# Interface mutations in a minibinder against prophage protein gp16

## The starting interface

The starting design is an 83-residue helical minibinder that lays its second and third helices against a largely helical face of the Mu-like prophage protein gp16 from Nitrosomonadales. All structures and outcomes described here are computed predictions, and none comes from an experiment.

Target sequence: MDTPQQRKRELALIHIAKTQLGLDDCTYRQLLWQLAKVRSSRDLDANGRQQLLAHFEQKGWRRSPPKKAARGAPKNRPSAQHAGLLGKIGALLTAMELPWHYAHGISQQMFKIERAEWCQPDQLRKIIAALNYKARKKTHA

Starting binder sequence: SMEFERALYEYYGQFLEMLKEVPPAEAIESRQYFYALLSAYEDMGDPDDVISFLEVIIEEMNPNFEALMKRLLERLKEIRANQ

This is the structural model for those sequences.
């Protein structure tokens, strides 16, 4: 059933997914046209929005549960382990006076993953190791 | 409108300053949600759709940013009401 509230939520999810997948605007516009023959997500009907979201899920995007709905149950989000590993990357970047793009570059080079936060925990540990190596090398240059 | 766009990007600037105070891991989803809000503005262009988007994501953002986002929402609604 297509309601204003459903449209509102689905449009929000579409743009969150676009951002989380790292789609540039050109690729996004081509996808809208390919799937639904529209140039803007505002023109998608309920079927088109659902098809686009299903496409994003096929590309590896996963919906996060609402925070309130997840109260009292384990979150299905990146675990405390995942968040901790990203925090360690951030601390290393700060100490080395490097932007997050540096970590994204390592992710792209090592795993062909555009953004470090999209990496699995074992991949994040490898990024940390690379940053630690670079930190030792930079202090002796 | 110019005023709507100005408010959106002014608050984006404030959001970026607040990011410096928060570990990146704790801010990841909130950063993505703000980028998605900007993406929605660029895609849809309609103030009512952007306001609706913001209403959806406020409950999902890290509490550190909730007050800023609520102020943005109030500001955007005020601008929209005066058009």
């Amino acid at each position: 059933m297509d309601t204003p509230q459903q449209r509102k939520r689905e449009l929000a999810l579409i743009h969150i997914a676009k951002t989380q997948l790292g789609l540039d605007d050109c690729t996004y516009r081509q996808l809208l046209w390919q799937l639904a023959k529209v140039r803007s997500s505002r023109d998608l009907d309920a079927n088109g929005r659902q098809q686009l979201l299903a496409h994003f899920e096929q590309k590896g995007w996963r919906r996060s549960p609402p925070k309130k709905a997840a109260r009292g149950a384990p979150k299905n989000r990146p675990s405390a382990q995942h968040a901790g590993l990203l925090g360690k990357i951030g601390a290393l970047l700060t100490a080395m006076e490097l932007p997050w793009h540096y970590a994204h570059g390592i992710s792209q080079q090592m795993f062909k993953i555009e953004r470090a936060e999209w990496c699995q925990p074992d991949q994040l540990r490898k990024i940390i190791a690379a940053l630690n190596y670079k930190a030792r090398k930079k202090t002796h240059a | 409108s110019m005023e709507f766009e100005r408010a959106l990007y002014e608050y984006y600037g404030q959001f970026l300053e607040m990011l410096k105070e928060v570990p990146p891991a704790e801010a990841i989803e909130s950063r993505q949600y703000f980028y998605a809000l900007l993406s929605a503005y660029e895609d849809m262009g309609d103030p009512d759709d952007v306001i609706s988007f913001l209403e959806v994501i406020i409950e999902e953002m890290n509490p550190n940013f909730e007050a800023l986002m609520k102020r943005l929402l109030e500001r955007l609604k005020e601008i929209r009401a005066n058009q």

On binder helix 2, Gln32, Tyr33, Tyr35, Ala36 and Ala40 cover target His15, Ile16, Thr19 and Gln20, while Ser39 and Asp43 of the same helix form hydrogen bonds around target His15. On binder helix 3, Phe53 and Val56 meet target Ala12. Binder Asp46, Asp49 and Glu55 form salt bridges with a basic patch comprising target Arg7, Lys8 and Arg42. Each variant is compared with its parent, the best design up to that point.

## Helix 2 and the adjoining loop

The first variant combines S39Y and M44Y. In the parent, Ser39 hydrogen-bonds to target His15 and Lys18, and Met44 rests against target Leu11 and Arg42. Predicted affinity falls sharply. Tyr39 reaches target Asp25 and Arg29, and Tyr44 hydrogen-bonds to target His15, but the binder shifts and its Asp43 stops packing against target Tyr28. One or both rings probably crowd this polar site.

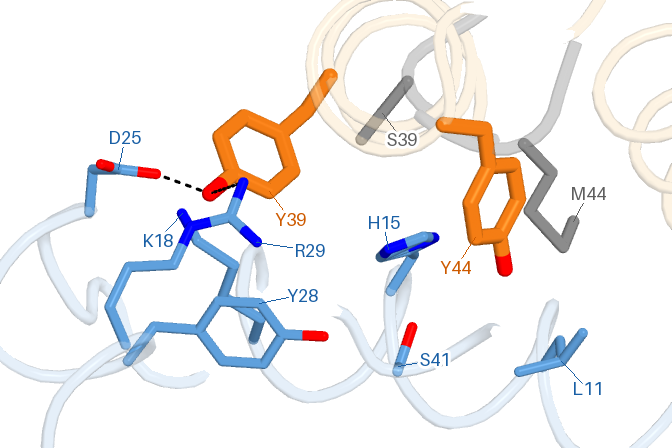
S39Y and M44Y near target His15, Lys18, Asp25 and Tyr28, with old side chains in gray, new ones in orange and target residues in blue. Throughout, dashed lines are the polar contacts of just the one model drawn; the description keeps to bonds found in a majority of the models.

D46N neutralizes a loop aspartate that forms a salt bridge with target Arg42. The variant scores level with the parent. Asn46 loses the bridge in a shifted pose but still lies against the arginine, suggesting that this charge is dispensable.

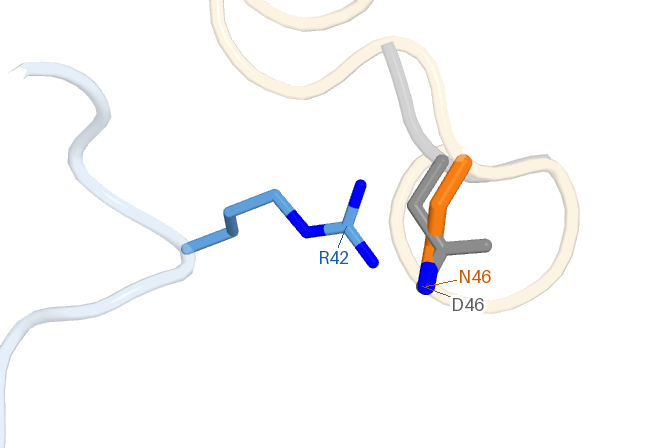
D46N beside target Arg42, with the parent overlaid on the new pose.

A25K lengthens a helix 2 residue that has no stable contact with the target. Predicted affinity is essentially unchanged. Although the pose moves, the lysine finds no lasting partner, and the starting design remains the parent.

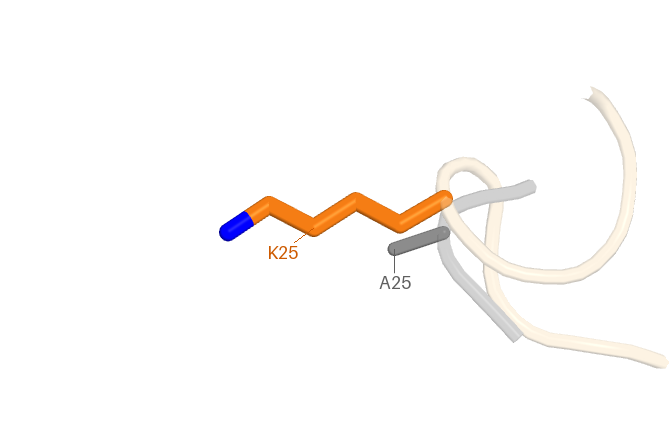
A25K with the parent overlaid on the new pose and no target residue near enough to draw.

## Helix 3

S52D and E60Y are introduced together. Ser52 lies against target Lys8, while Glu60 only grazes target Lys67. This variant scores above the parent, and both mutations are carried forward. Asp52 stays against target Lys8, and Tyr60 settles onto target Leu13, Ile16, Pro65 and Pro66. In the adjusted pose, binder Glu29, Val56 and Ile57 gain contacts with target Lys67, Arg9 and Ile16, respectively. Charge complementarity and added nonpolar burial are both plausible causes, and the pair does not separate them.

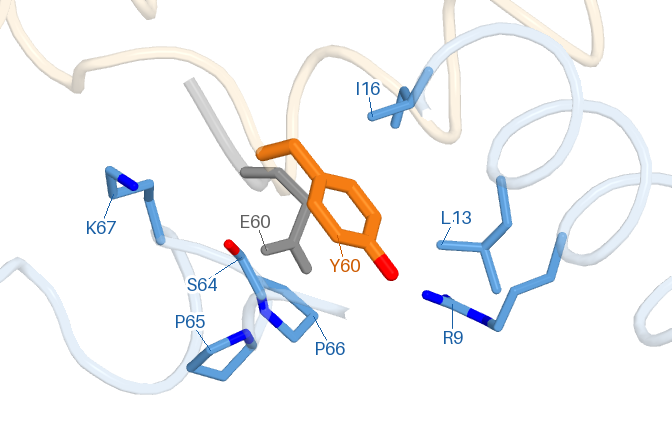
E60Y among target Leu13, Ile16, Pro65 and Pro66, with the parent overlaid on the new pose.

D52K reverses the charge of the aspartate lying against target Lys8. The mutation is expected to hurt, so Asp52 stays. Lys52 touches the same residue in a shifted pose, and the likely cost is repulsion between neighboring positive charges.

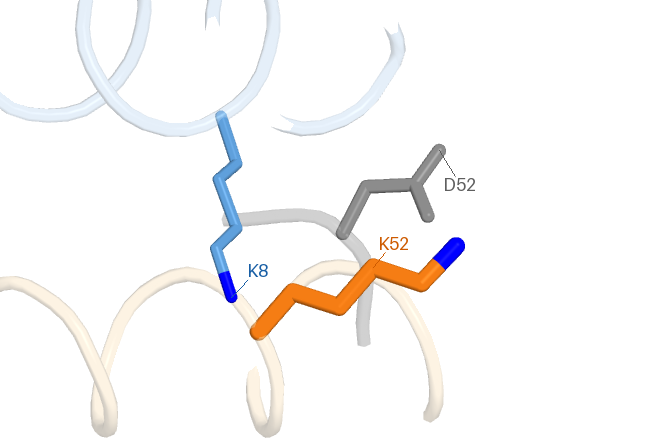
D52K beside target Lys8.

## The two contacting helices

A25N places an amide at a position where alanine makes no consistent target contact. It is expected neither to help nor to hurt. The pose shifts, but asparagine, like lysine before it, remains unengaged.

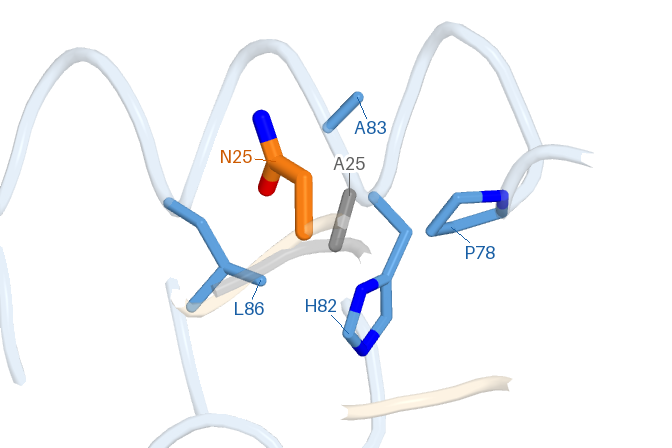
A25N near target Pro78, His82, Ala83 and Leu86, with the parent overlaid on the new pose.

D43A and E55D shorten an acidic residue on each helix. Asp43 hydrogen-bonds to target His15, Tyr28, Ser40 and Ser41 and pairs with target Arg29, while Glu55 pairs with target Lys8. The variant scores far below the parent. Asp55 preserves its salt bridge, whereas Ala43 merely brushes target His15. The binder moves, and its Tyr35, Ala36 and Ser39 also lose contacts. Removal of the Asp43 network is the likelier cause, although neither mutation is tested alone.

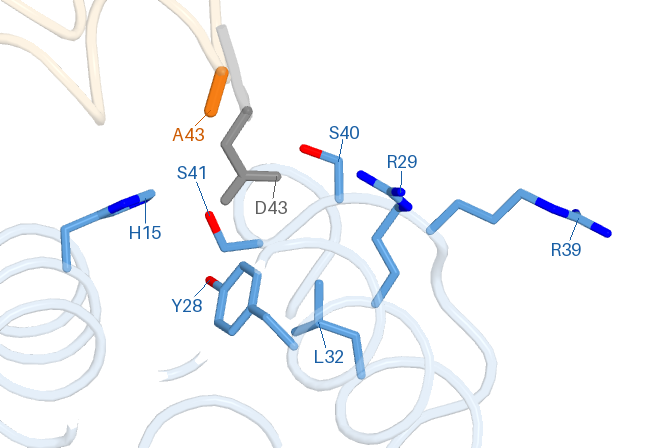
D43A facing target His15, Tyr28, Arg29, Ser40 and Ser41.

Y35L replaces a helix 2 ring that leans on target Thr19 with a smaller aliphatic side chain. Predicted affinity rises, and Leu35 joins the parent. The leucine touches the threonine only lightly, so the contacts do not explain the gain.

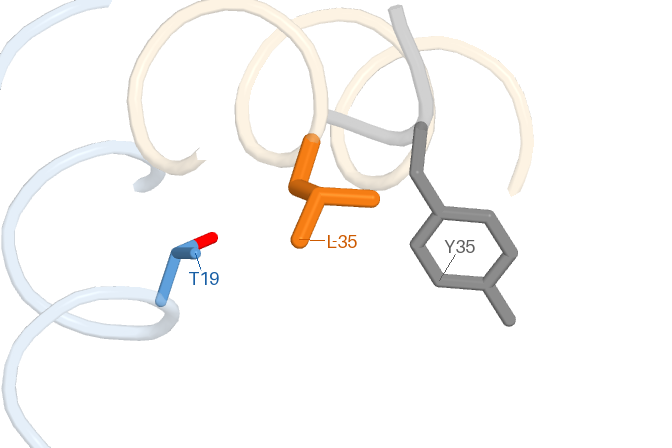
Y35L beside target Thr19.

## The rim and flanking loops

P23Y changes a proline in the loop before helix 2 that has no regular partner on the target. The variant scores about the same as the parent. Tyr23 also lacks a stable contact, and new packing between binder Met44 and target Leu11 brings no evident benefit.

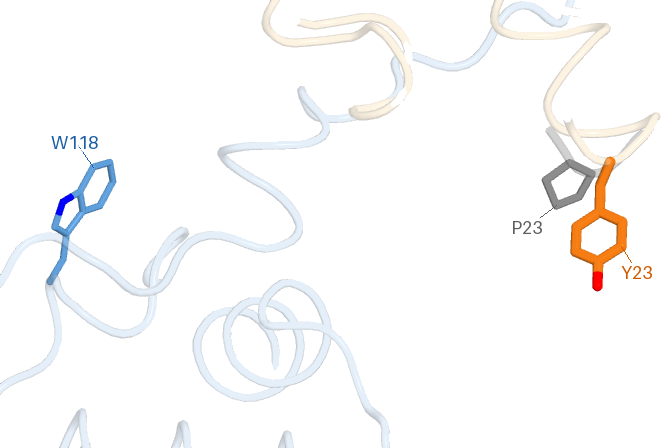
P23Y near target Trp118.

The next variant carries Y60K and N64K. Tyr60 covers target Leu13, Ile16, Pro65 and Pro66, while Asn64, on helix 4, makes no persistent contact. Predicted affinity holds steady, and the parent is retained. Lys60 keeps only target Ile16, Lys64 stays free, and the shifted binder loses the bridge from its Glu29 to target Lys67. The broad tyrosine contact therefore appears nonessential, which cautions against crediting the earlier gain to E60Y alone.

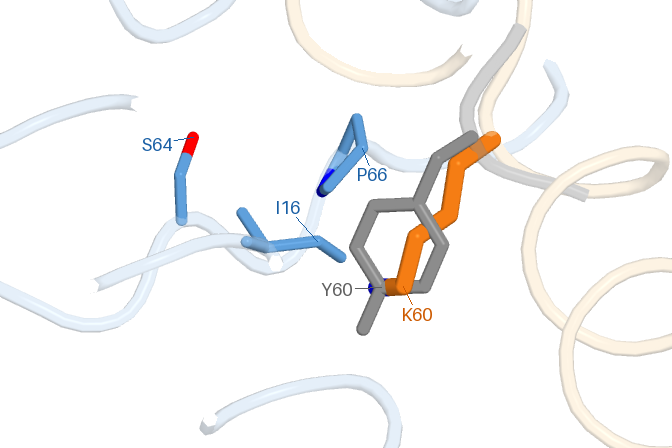
Y60K near target Ile16, Ser64 and Pro66, with the parent overlaid on the new pose.

E42F substitutes a ring for a helix 2 glutamate that just reaches target Arg29. The expected effect is neutral. Despite a change in pose, Phe42 is equally marginal and probably buries little surface against the target.

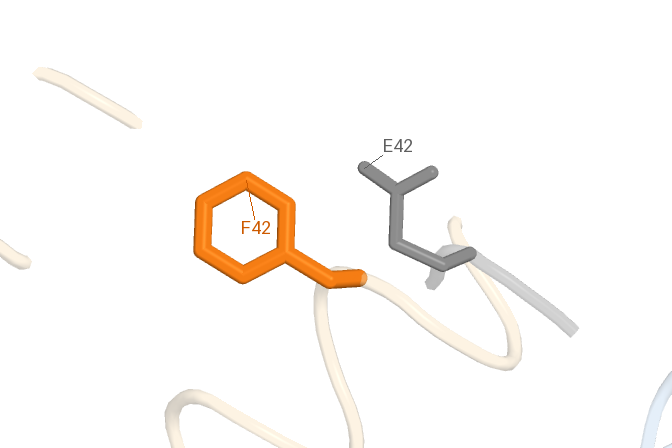
E42F, with no target residue close enough to appear.

N62S shortens a loop residue in glancing contact with target Lys67. Variant and parent score alike. Serine makes a similarly faint contact, consistent with a minor role for this position.

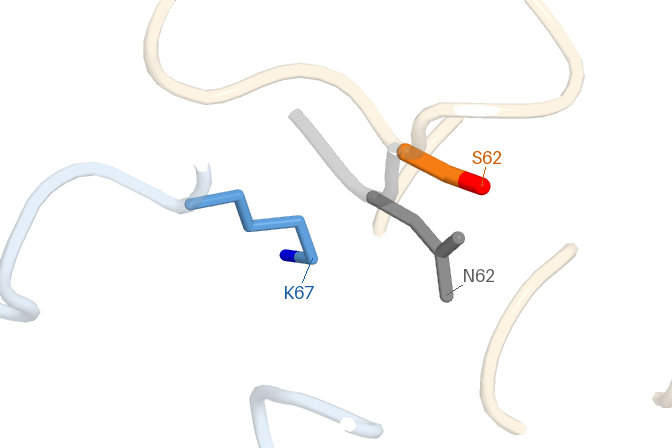
N62S beside target Lys67.

## The face around target His15 and its outskirts

M44F and F53Y enlarge two side chains at the center of the interface. In this parent, Met44 contacts target Arg42, and Phe53 sits on target Leu11, Ala12 and His15. Together the mutations are expected to hurt considerably. Phe44 extends to target Leu11 and His15, and Tyr53 adds a hydrogen bond to the backbone of target Ala12. However, binder Ile57 and Glu59 lose their packing against target Ile16 and Lys68. Extra bulk at either position may prevent helix 3 from seating closely.

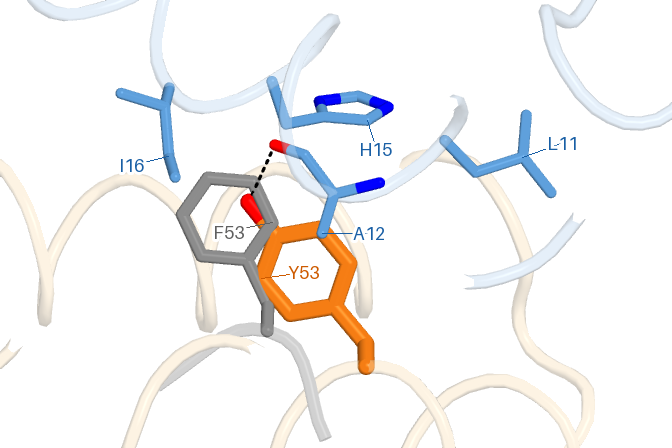
F53Y against target Leu11, Ala12, His15 and Ile16.

P23M and D43H alter the unengaged loop proline and the aspartate bonded to target His15, Tyr28, Ser40 and Ser41. Predicted affinity falls steeply. In a shifted pose, Met23 reaches target Ala83 and Leu86, while His43 hydrogen-bonds to target Asp25 but reproduces none of the original polar bonds. The pairing leaves the cause uncertain, yet both variants lacking Asp43 fare badly, which suggests that this site needs a compact carboxylate.

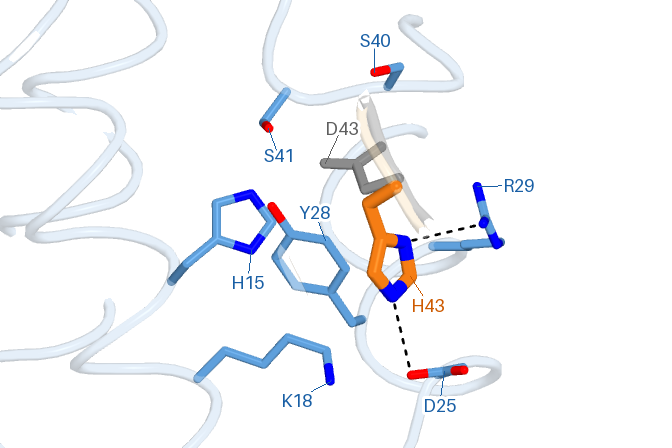
D43H among target His15, Asp25, Tyr28, Ser40 and Ser41.

P23E, made alone, puts an acid in place of the same noncontacting proline. The variant scores on a par with the parent. Glu23 forms no lasting interaction with the target, again indicating a tolerant position.

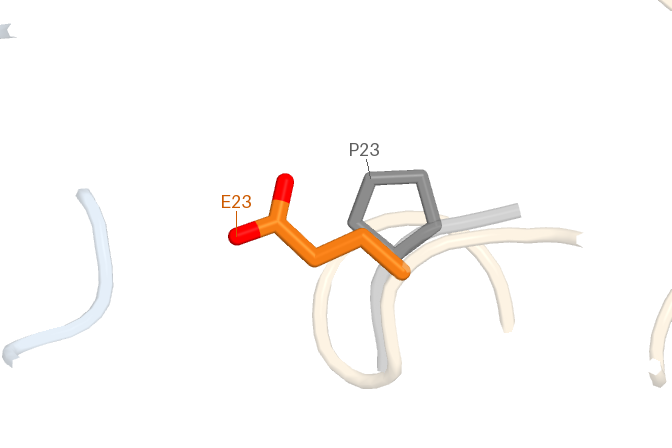
P23E with the parent overlaid on the new pose and no target residue within drawing range.

S39E exchanges the small hydroxyl side chain bonded to target His15 and Lys18 for a longer, charged one. The result scores far below the parent. Glu39 forms a salt bridge with target Lys18 and a hydrogen bond to target Thr19, but gives up the histidine bond, and binder Glu59 and Tyr60 lose contacts farther away. As with the variant containing S39Y, the side chain may be too large for the space, whatever new bonds it offers.

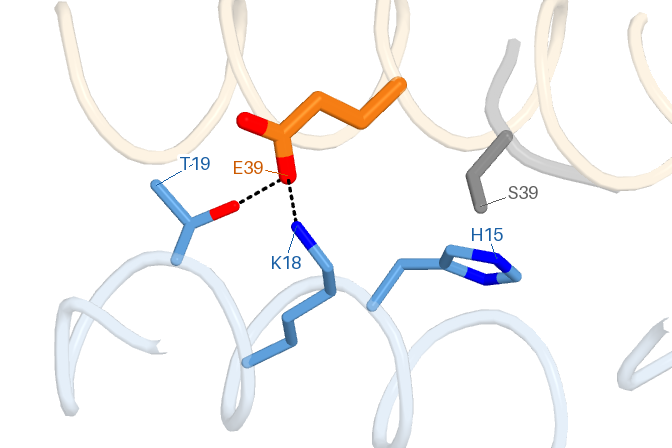
S39E beside target His15, Lys18 and Thr19.

F53V replaces the ring lying on target Leu11, Ala12 and His15 with a short, branched side chain. Predicted affinity rises markedly, and the variant becomes the parent. Val53 retains target Leu11 and Ala12 but no longer reaches the histidine. Binder Ser39 now packs against target His15 and binder Met44 against target Leu11, although binder Ile57 and Glu59 give up contacts. A smaller residue plausibly relieves crowding and lets helix 2 settle, a reading consistent with the poor result for M44F with F53Y.

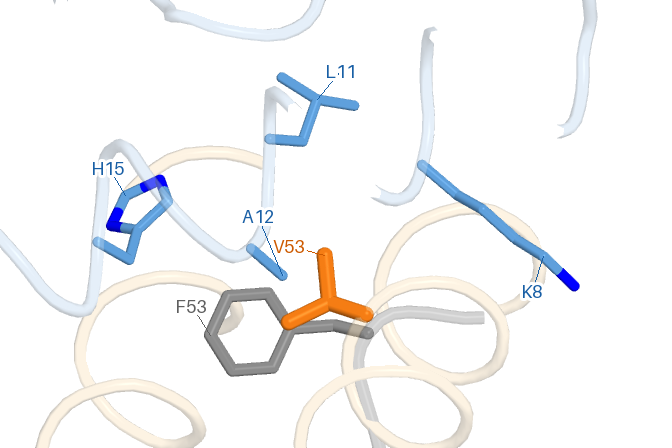
F53V near target Lys8, Leu11, Ala12 and His15.

Q32L removes an amide that contacts target Thr19 and hydrogen-bonds to target Gln20. Predicted affinity scarcely moves, and Gln32 is kept. In the shifted pose, Leu32 lies against target Gln20 and makes a backbone hydrogen bond to target Thr19, while binder Leu35 loses its packing there. The original hydrogen bond seems replaceable.

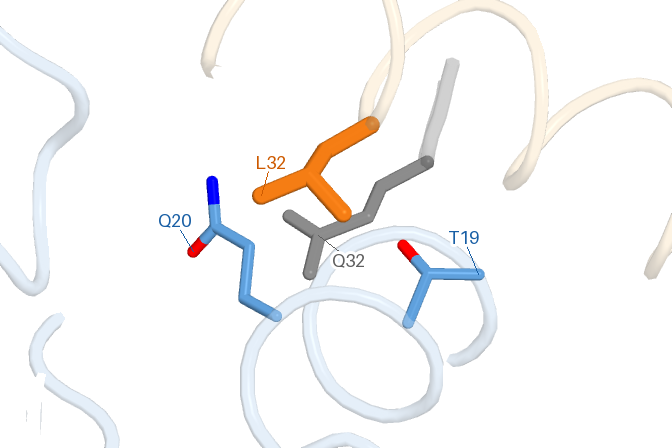
Q32L beside target Thr19 and Gln20.

## The complete interface

The best design carries Y35L, S52D, F53V and E60Y. It scores far above the starting design, and its interface is predicted with confidence.

Final binder sequence: SMEFERALYEYYGQFLEMLKEVPPAEAIESRQYFLALLSAYEDMGDPDDVIDVLEVIIEYMNPNFEALMKRLLERLKEIRANQ

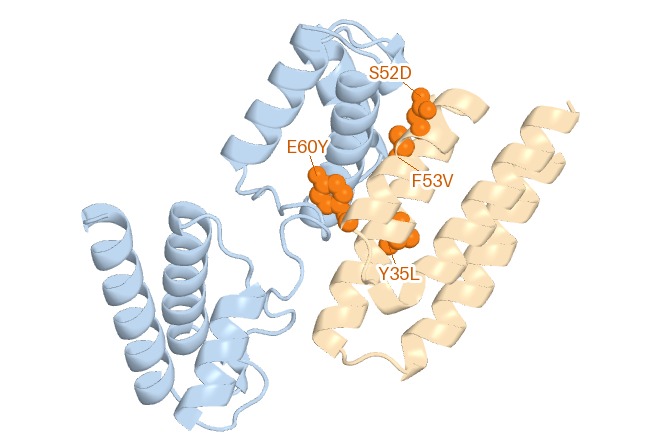
The final complex, with the target in pale blue, the binder in pale orange and the Y35L, S52D, F53V and E60Y side chains as orange spheres.

The predictions favor a compact polar anchor on binder helix 2: aspartate at position 43, bonded to target His15, Tyr28, Ser40 and Ser41, and serine at position 39, bonded to target His15 and Lys18. Around it they favor modestly sized nonpolar side chains. The clearest case is valine over phenylalanine at binder position 53, facing target Leu11 and Ala12. Leucine is also preferred to tyrosine at 35, and methionine is retained at 44.

Beside target Lys8, aspartate at binder position 52 is favored over lysine. Binder Tyr60 covers the patch around target Leu13 and Ile16, though it appears replaceable, and binder positions 23, 25, 32, 42, 46 and 62 tolerate the single mutations tried.

The predictions argue against replacing binder Asp43, enlarging Ser39 or placing a positive charge at 52. Aromatic residues at 44 are also suspect, although they appear only in paired mutations. Around target His15, an uncrowded fit seems to matter more for predicted affinity than additional contacts do.